Engineer: The target is a DUF1893 domain-containing protein from Borreliaceae: MISGLNPTLRLFKDHKILYSNMERGLKPLLEVDNFINKYIQNKEGLEIYDKVVGKAAAVIIYNIGLQNVQAGVVSQPAKDFLESRGIKVAYKKLVEKINDRAESLIESLENPEEVYKYMIKRGIIVNNL

The starting design is a 63-residue minibinder: DSERIYLVLDADEDVSEADWREMESIEIELRKRGYKASVAVLEVTPEELRRNREKILRLLRAA

The two are predicted to dock like this:
Amino acid sequence: MISGLNPTLRLFKDHKILYSNMERGLKPLLEVDNFINKYIQNKEGLEIYDKVVGKAAAVIIYNIGLQNVQAGVVSQPAKDFLESRGIKVAYKKLVEKINDRAESLIESLENPEEVYKYMIKRGIIVNNL
Amino acid sequence: DSERIYLVLDADEDVSEADWREMESIEIELRKRGYKASVAVLEVTPEELRRNREKILRLLRAA
């Protein structure tokens, strides 16, 4: 009924919440990737909820290997990217763009590897291999 | 980098929305104190769960 908090990201498997992260930005997506790799044996039935999905988030979601995404807000470029790769997107609100200068450049990049390299160069994410 | 602190909920129990809210509130508090934290449902023994709770309490008191 009432949450009292609005998580940035939740991971679901078969309609059960398995993971929640309240950090801002893209960190929750990177951390849920680590959680999945460490603790989840079978990715079937996994679905992610993310509060705001721009193209940067969409690329990270794609690299995690999920087929279903729920968004509070999704941008048109993120939706187009995810659907073009066969990822189903449900959302409460669709917007033309996320108001962020980095997102504008990322929207023009079609190659996920280029998006990752850009995000690392800008310090948006950390290259931690 | 520092180790991520998991606030563990037992996979073998029915986890209520109130339990989730409580753990998410603690996650925020730990982050204010400089810790990396997430809430996760994991398969754990009773001893592992107790140790997780004791660790969390120590971190909250050490502020």
């Amino acid at each position: 009924m009432i949450s009292g908090l609005n998580p940035t990201l939740r991971l679901f498997k078969d309609h059960k919440i398995l993971y929640s992260n309240m950090e801002r930005g893209l960190k929750p997506l990177l951390e849920v990737d680590n959680f999945i790799n460490k603790y989840i044996q079978n990715k079937e039935g996994l679905e992610i909820y993310d509060k705001v999905v721009g193209k940067a988030a969409a690329v990270i979601i794609y690299n995690i290997g999920l087929q279903n995404v729920q968004a509070g807000v999704v941008s048109q470029p993120a939706k187009d990217f995810l659907e073009s790769r066969g990822i189903k997107v449900a959302y409460k609100k669709l917007v033309e763009k996320i108001n962020d200068r980095a997102e504008s450049l990322i929207e023009s990049l079609e190659n996920p590897e280029e998006v990752y390299k850009y995000m690392i160069k800008r310090g948006i994410i950390v290259n931690n291999l | 980098d520092s180790e991520r602190i998991y606030l563990v909920l037992d996979a073998d129990e029915d986890v209520s929305e109130a339990d989730w809210r409580e753990m998410e509130s603690i996650e925020i508090e730990l982050r204010k104190r400089g810790y990396k934290a997430s809430v996760a449902v994991l398969e754990v023994t009773p001893e592992e769960l107790r140790r997780n709770r004791e660790k969390i309490l120590r971190l909250l008191r050490a502020a």

Where do they meet?

Analyst: The binder's second strand pairs with target Leu18 and Ser20 through backbone hydrogen bonds. On one side, the binder's sheet rests against target Phe35 and Tyr39. On the other, its first helix covers target Ile17 and Met22 and reaches Arg10. Target Glu23 and Glu31 form an acidic edge. All the structures and effects on binding here are computed, with no experiment behind them.

Engineer: What happens with Tyr6 to Ala, Ile28 to Val, Arg31 to Val and Ala37 to Gln together?

Analyst: Predicted affinity decreases sharply. In the starting binder, Tyr6 on the first strand lies against target Phe35 and Tyr39, helix residues Ile28 and Arg31 cover target Met22, and Ala37 is peripheral. The variant cannot be placed reliably. Lost packing is a plausible cause, but no mutation can be singled out.

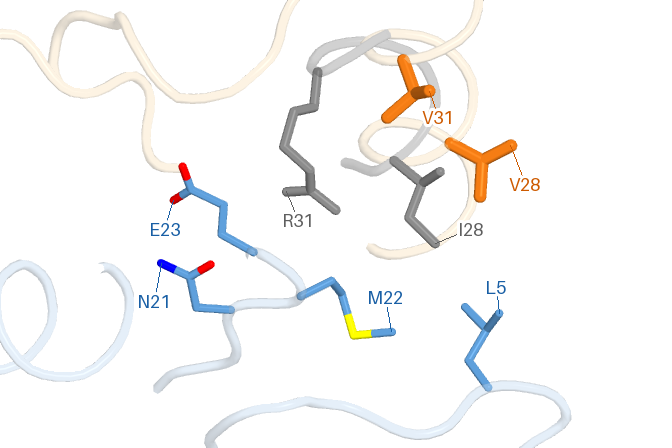
Arg31 to Val and Ile28 to Val, overlaid on the earlier pose near target Leu5, Asn21, Met22 and Glu23, with old side chains gray, new ones orange and target residues blue. Here and below, any dashes link polar atoms that lie close in one sampled model; a bond that most other predictions lack is treated as absent in the text.

Engineer: And Glu27 to Met, Ala37 to His, Val39 to Tyr and Leu42 to Phe?

Analyst: This variant is predicted to bind far worse, and its position is again uncertain. Originally, binder Glu27 hydrogen-bonds to the backbone of target Met22, Val39 pairs with target Ser20, and Leu42 meets target Phe35 and Tyr39. Three new rings may crowd the pairing strand, though their effects cannot be separated from the helix mutation.

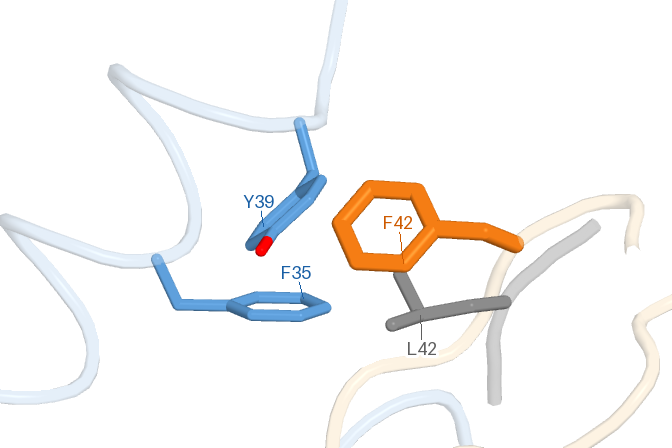
Leu42 to Phe, overlaid on the earlier pose beside target Phe35 and Tyr39.

Engineer: What about Leu42 to Val alone?

Analyst: It is expected to hurt, and no dependable binding arrangement emerges. Valine suits strands but is shorter than leucine, so it may fail to reach the rings of target Phe35 and Tyr39.

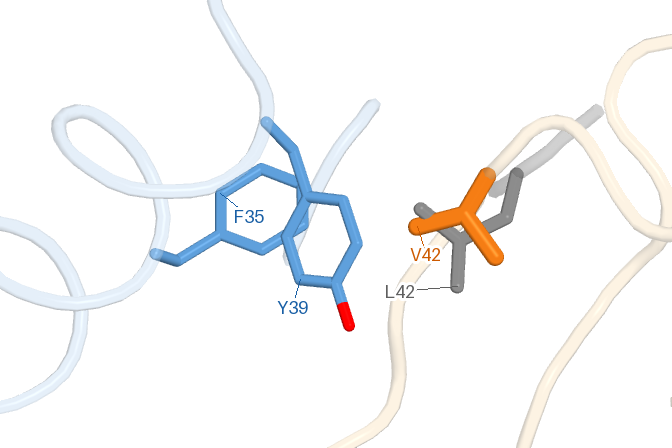
Leu42 to Val, with target Phe35 and Tyr39.

Engineer: In the first helix, how does Glu24 to Tyr fare?

Analyst: Predicted affinity is about the same. The salt bridge to target Arg10 goes, but tyrosine still hydrogen-bonds to target Ser20 and lies against Met22, while also reaching Leu5 and Pro7. The added packing may offset the lost charge pair. The binder keeps Glu24.

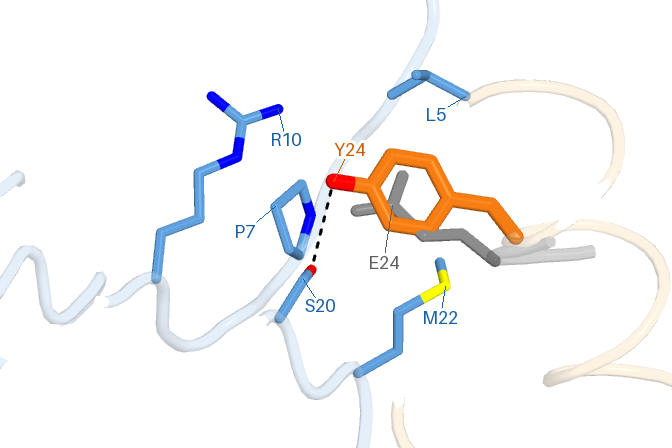
Glu24 to Tyr among target Leu5, Pro7, Arg10, Ser20 and Met22.

Engineer: And Ile28 to Phe, a turn along that helix?

Analyst: The model sees little difference in binding. Either side chain touches target Leu5 and Met22, which suggests this hydrophobic patch tolerates a ring without rewarding it. Elsewhere, binder Tyr6 gains a hydrogen bond to target Glu31, while binder Arg31 leaves Met22. The mutation is not kept.

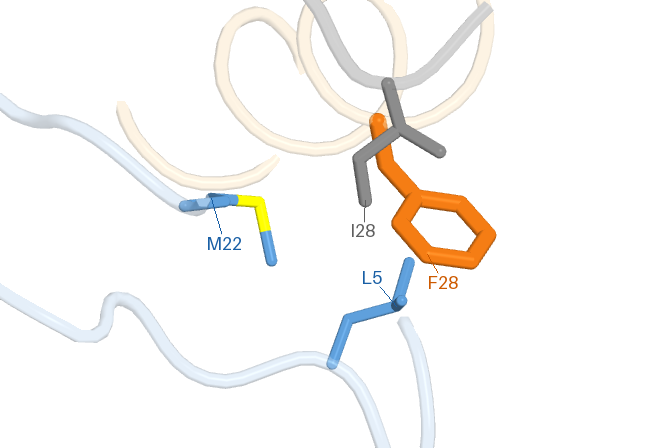
Ile28 to Phe beside target Leu5 and Met22.

Engineer: What does Arg21 to Lys do?

Analyst: It leaves expected binding essentially unchanged. This helix arginine only grazes target Ile2, Gly4 and Leu5, and lysine puts the same positive charge near target Arg10 without finding a partner. The start remains the best design so far.

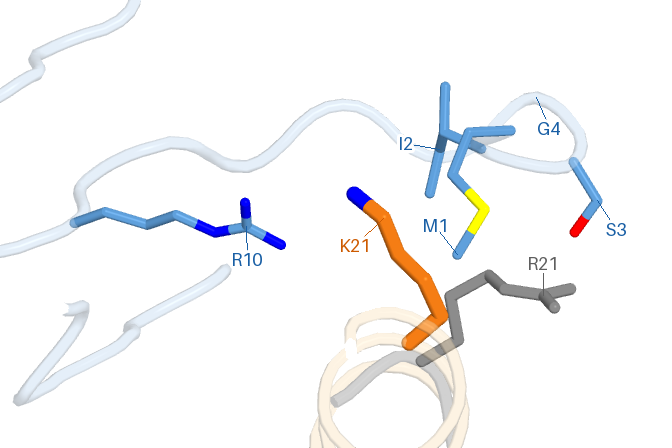
Arg21 to Lys, with target Met1, Ile2, Ser3, Gly4 and Arg10.

Engineer: How about Leu9 to Ile in the first strand?

Analyst: Predicted affinity increases greatly, making this the best design so far. Neither side chain has a lasting contact with the target, so direct contacts do not explain it. Nearby, binder Ala11 gains a backbone hydrogen bond to target Lys16, while binder Arg31 loses its packing on target Met22. Isoleucine branches close to the backbone and favors strands, so it may settle the sheet against the target. Ile9 carries forward.

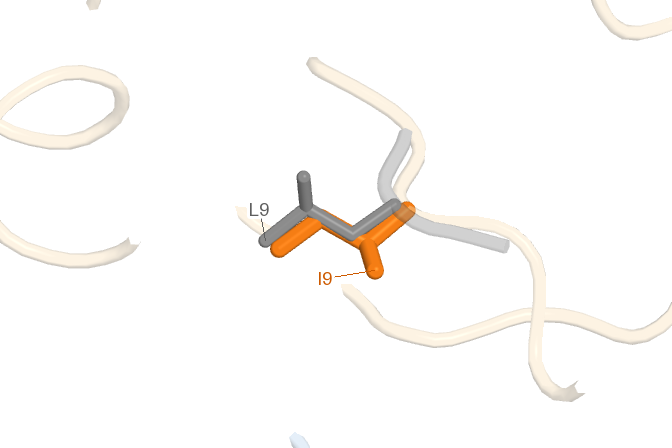
Leu9 to Ile, with no target residue near enough to show.

Engineer: On that background, what about Arg4 to Leu?

Analyst: The variant is predicted to bind worse. From a binder loop, Arg4 forms salt bridges with target Glu23 and Glu31, whereas leucine hardly reaches Glu31. Binder Arg31 takes up those bridges, apparently without making up the loss, and the bond from binder Ala11 to target Lys16 disappears too.

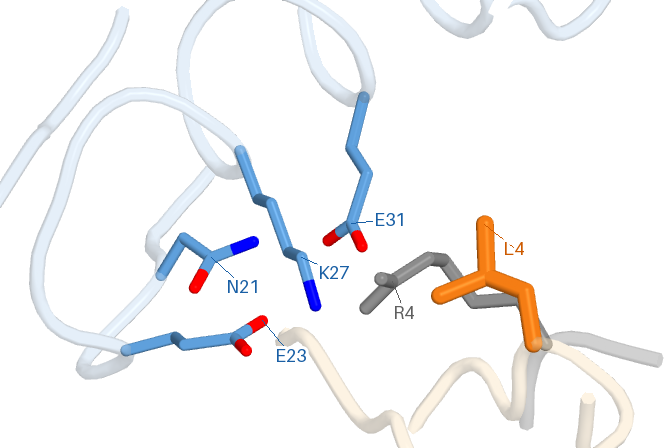
Arg4 to Leu near target Asn21, Glu23, Lys27 and Glu31.

Engineer: And Ala40 to Val in the second strand?

Analyst: By the model, binding becomes much less likely. Alanine sits against target Phe35. Valine also touches target Tyr19, but binder Trp20 loses its contact with that ring. The space probably fits a methyl group, with anything larger disturbing the neighbors.

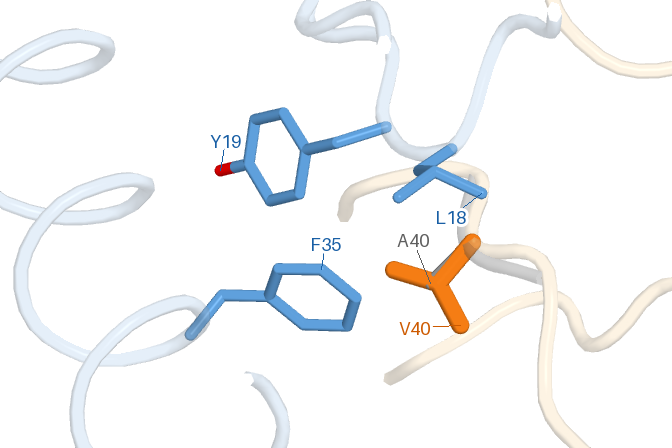
Ala40 to Val, with target Leu18, Tyr19 and Phe35.

Engineer: What comes of Ser38 to Ala on the same strand?

Analyst: Predicted affinity decreases. Alanine still rests on target Tyr19 but lacks the hydroxyl that hydrogen-bonds to it, a likely reason for the drop. Binder Arg4 also loses its salt bridge to target Glu23.

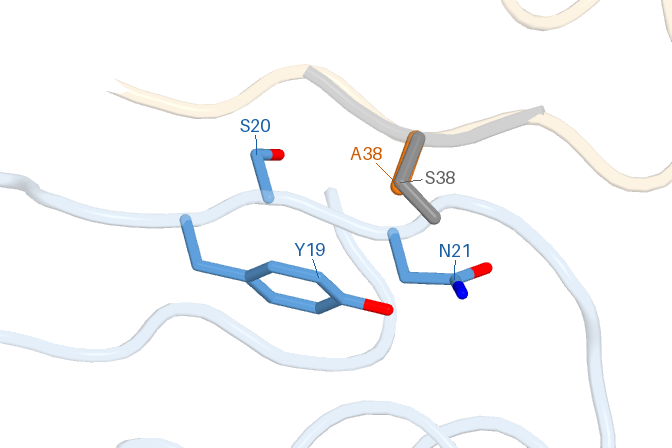
Ser38 to Ala beside target Tyr19, Ser20 and Asn21.

Engineer: Does Glu17 to Asp change anything?

Analyst: It is expected to hurt. Glu17, in the binder's first helix, forms a salt bridge with target Arg10, while aspartate makes no persistent contact. The charge is the same, so the missing methylene probably leaves it short of its partner.

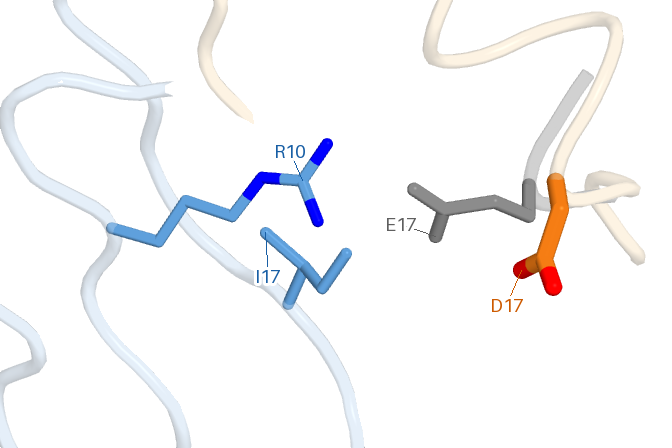
Glu17 to Asp, with target Arg10 and Ile17.

Engineer: What about Ala40 to Ile?

Analyst: That variant is predicted to bind far worse. Isoleucine touches target Tyr19 and Phe35, but binder Tyr6 and Leu42 come off Phe35, and binder Trp20 comes off Tyr19. As with valine, added bulk seems to wedge the surrounding packing apart.

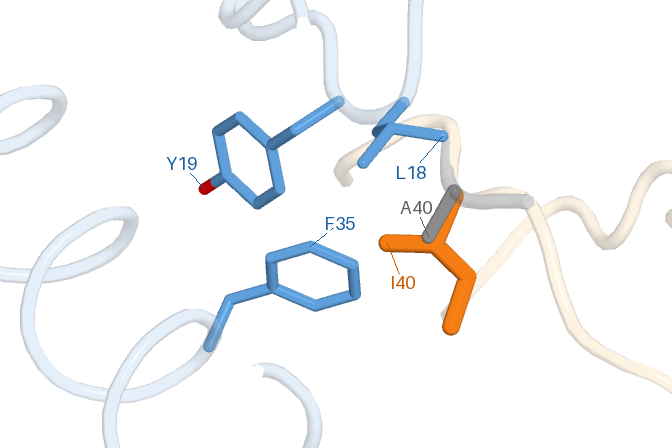
Ala40 to Ile among target Leu18, Tyr19 and Phe35.

Engineer: And Ser25 to Ala in the first helix?

Analyst: Predicted binding holds about level. Serine only brushes target Leu5 and alanine has no stable contact, so little seems to be at stake. Ser25 stays.

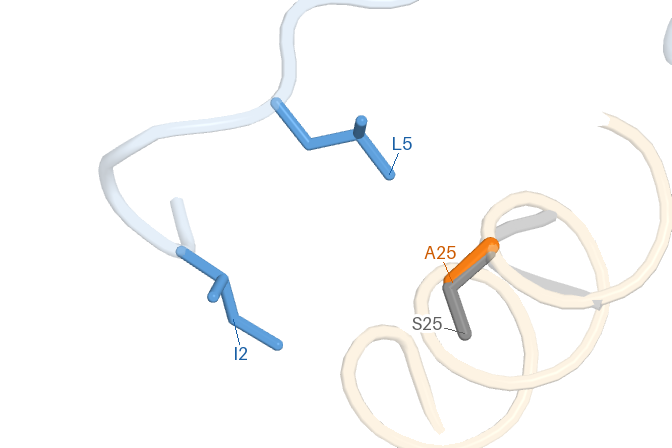
Ser25 to Ala near target Ile2 and Leu5.

Engineer: How does Glu24 to Arg turn out?

Analyst: Predicted affinity decreases steeply. Arginine lies against target Leu5 and Met22 but gives up the salt bridge to Arg10 and the hydrogen bond to Ser20. Binder Glu17 loses its own bridge to Arg10 as well. Since neutral tyrosine is tolerated here, the likely trouble is a positive charge near Arg10, along with the lost Ser20 bond.

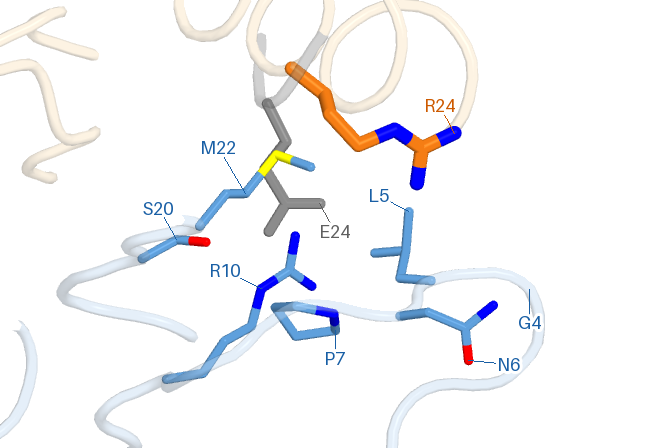
Glu24 to Arg, with target Gly4, Leu5, Asn6, Pro7, Arg10, Ser20 and Met22.

Engineer: What if Arg4 to Leu, Asp10 to Pro, Lys36 to Arg and Val41 to Ala come together?

Analyst: The combination is expected to help, and all four mutations enter the best design so far. Binder Leu4 rests on target Glu31. Arg36, in a loop where lysine had no regular partner, forms a salt bridge with that glutamate despite the nearby positive charge of target Lys27. Binder Ala41 preserves the backbone pairing and packing with target Leu18, which binder Trp20 now also touches. Pro10, in the first strand, has no lasting target contact.

Arg4 to Leu is unfavorable alone, so Arg36 may be replacing its charge at the acidic edge, but no variant isolates the source of the gain.

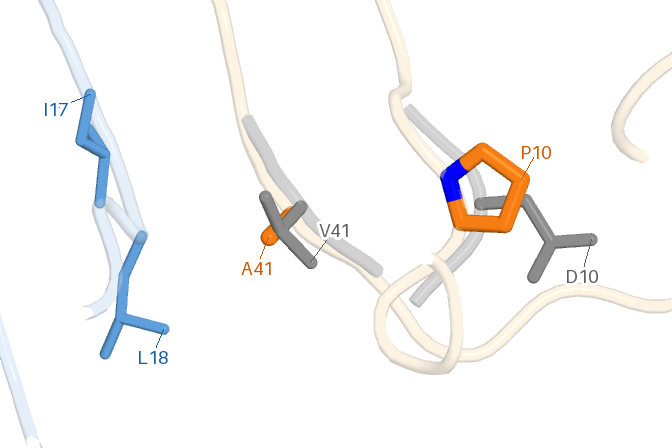
Val41 to Ala and Asp10 to Pro, with target Ile17 and Leu18.

Engineer: From there, what about Leu4 to Tyr, Glu27 to Trp, Ala40 to Met and Ala41 to Val?

Analyst: This variant is less likely to bind, by the model, and is set aside. Binder Tyr4 hydrogen-bonds to target Glu23, Trp27 lies over target Met22 and Glu23 without glutamate's bond to the backbone, Met40 touches target Tyr19 and Phe35, and Val41 keeps the strand pairing. The binder shifts, taking its Tyr6 off target Phe35 and Tyr39 and its Glu17 away from target Arg10. Crowding at position 40 would fit the earlier results, though any of the four could contribute.

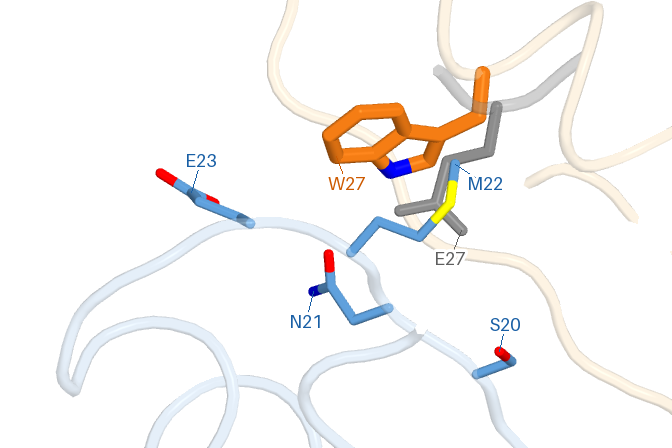
Glu27 to Trp beside target Ser20, Asn21, Met22 and Glu23.

Engineer: And Glu27 to Ala alone?

Analyst: Predicted affinity increases, and the mutation is kept. Glutamate touches target Asn21 and Met22 and hydrogen-bonds to the Met22 backbone, and alanine gives all of that up. Elsewhere, binder Leu4 gains contact with target Asn34, and binder Tyr6 with target Tyr19. The local contacts do not explain the gain. Perhaps alanine steadies the helix, or removes an acid that is costly to bury near target Glu23.

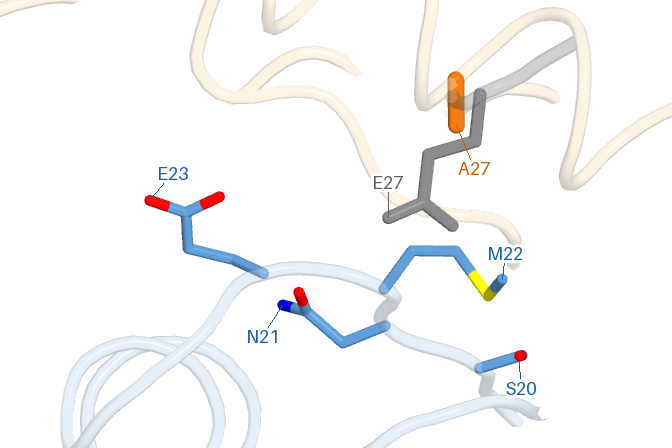
Glu27 to Ala, with target Ser20, Asn21, Met22 and Glu23.

Engineer: Which design is best overall?

Analyst: The one carrying Arg4 to Leu, Leu9 to Ile, Asp10 to Pro, Glu27 to Ala, Lys36 to Arg and Val41 to Ala. It is predicted to bind far better than the start, with a confidently modelled interface. Its sequence is: DSELIYLVIPADEDVSEADWREMESIAIELRKRGYRASVAALEVTPEELRRNREKILRLLRAA

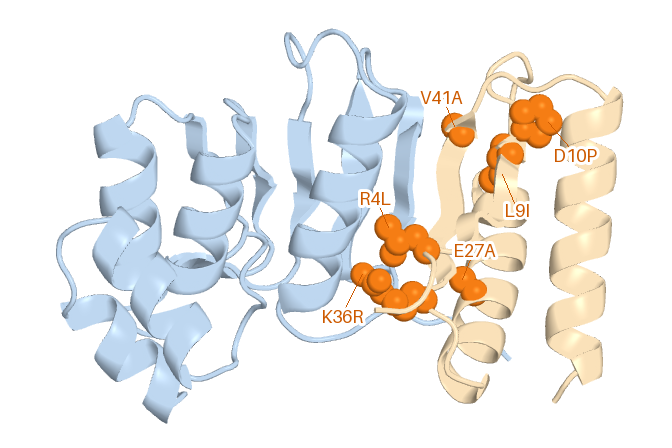
The final complex, with the target pale blue, the binder pale orange and side chains that differ from the start as orange spheres.

Engineer: What does this target want from a binder?

Analyst: The predictions favor a strand whose backbone, at binder positions 39 and 41, pairs with target Ser20 and Leu18, supported by isoleucine at position 9 in the first strand. Against target Tyr19, Phe35 and Tyr39, they favor a small alanine at 40, serine's hydroxyl at 38 and leucine's reach at 42. Binder Tyr6 and Trp20 complete that packing, though neither is varied alone.

Charge appears to work best when matched locally, with binder glutamates at 17 and 24 facing target Arg10 and arginine facing target Glu31, supplied in the final design by positions 31 and 36. Tyrosine is tolerated at 24 and phenylalanine at 28, while alanine is preferred to glutamate at 27. The predictions argue against extra bulk at 40, arginine at 24, shorter side chains at 17 or 42, and removing the hydroxyl at 38.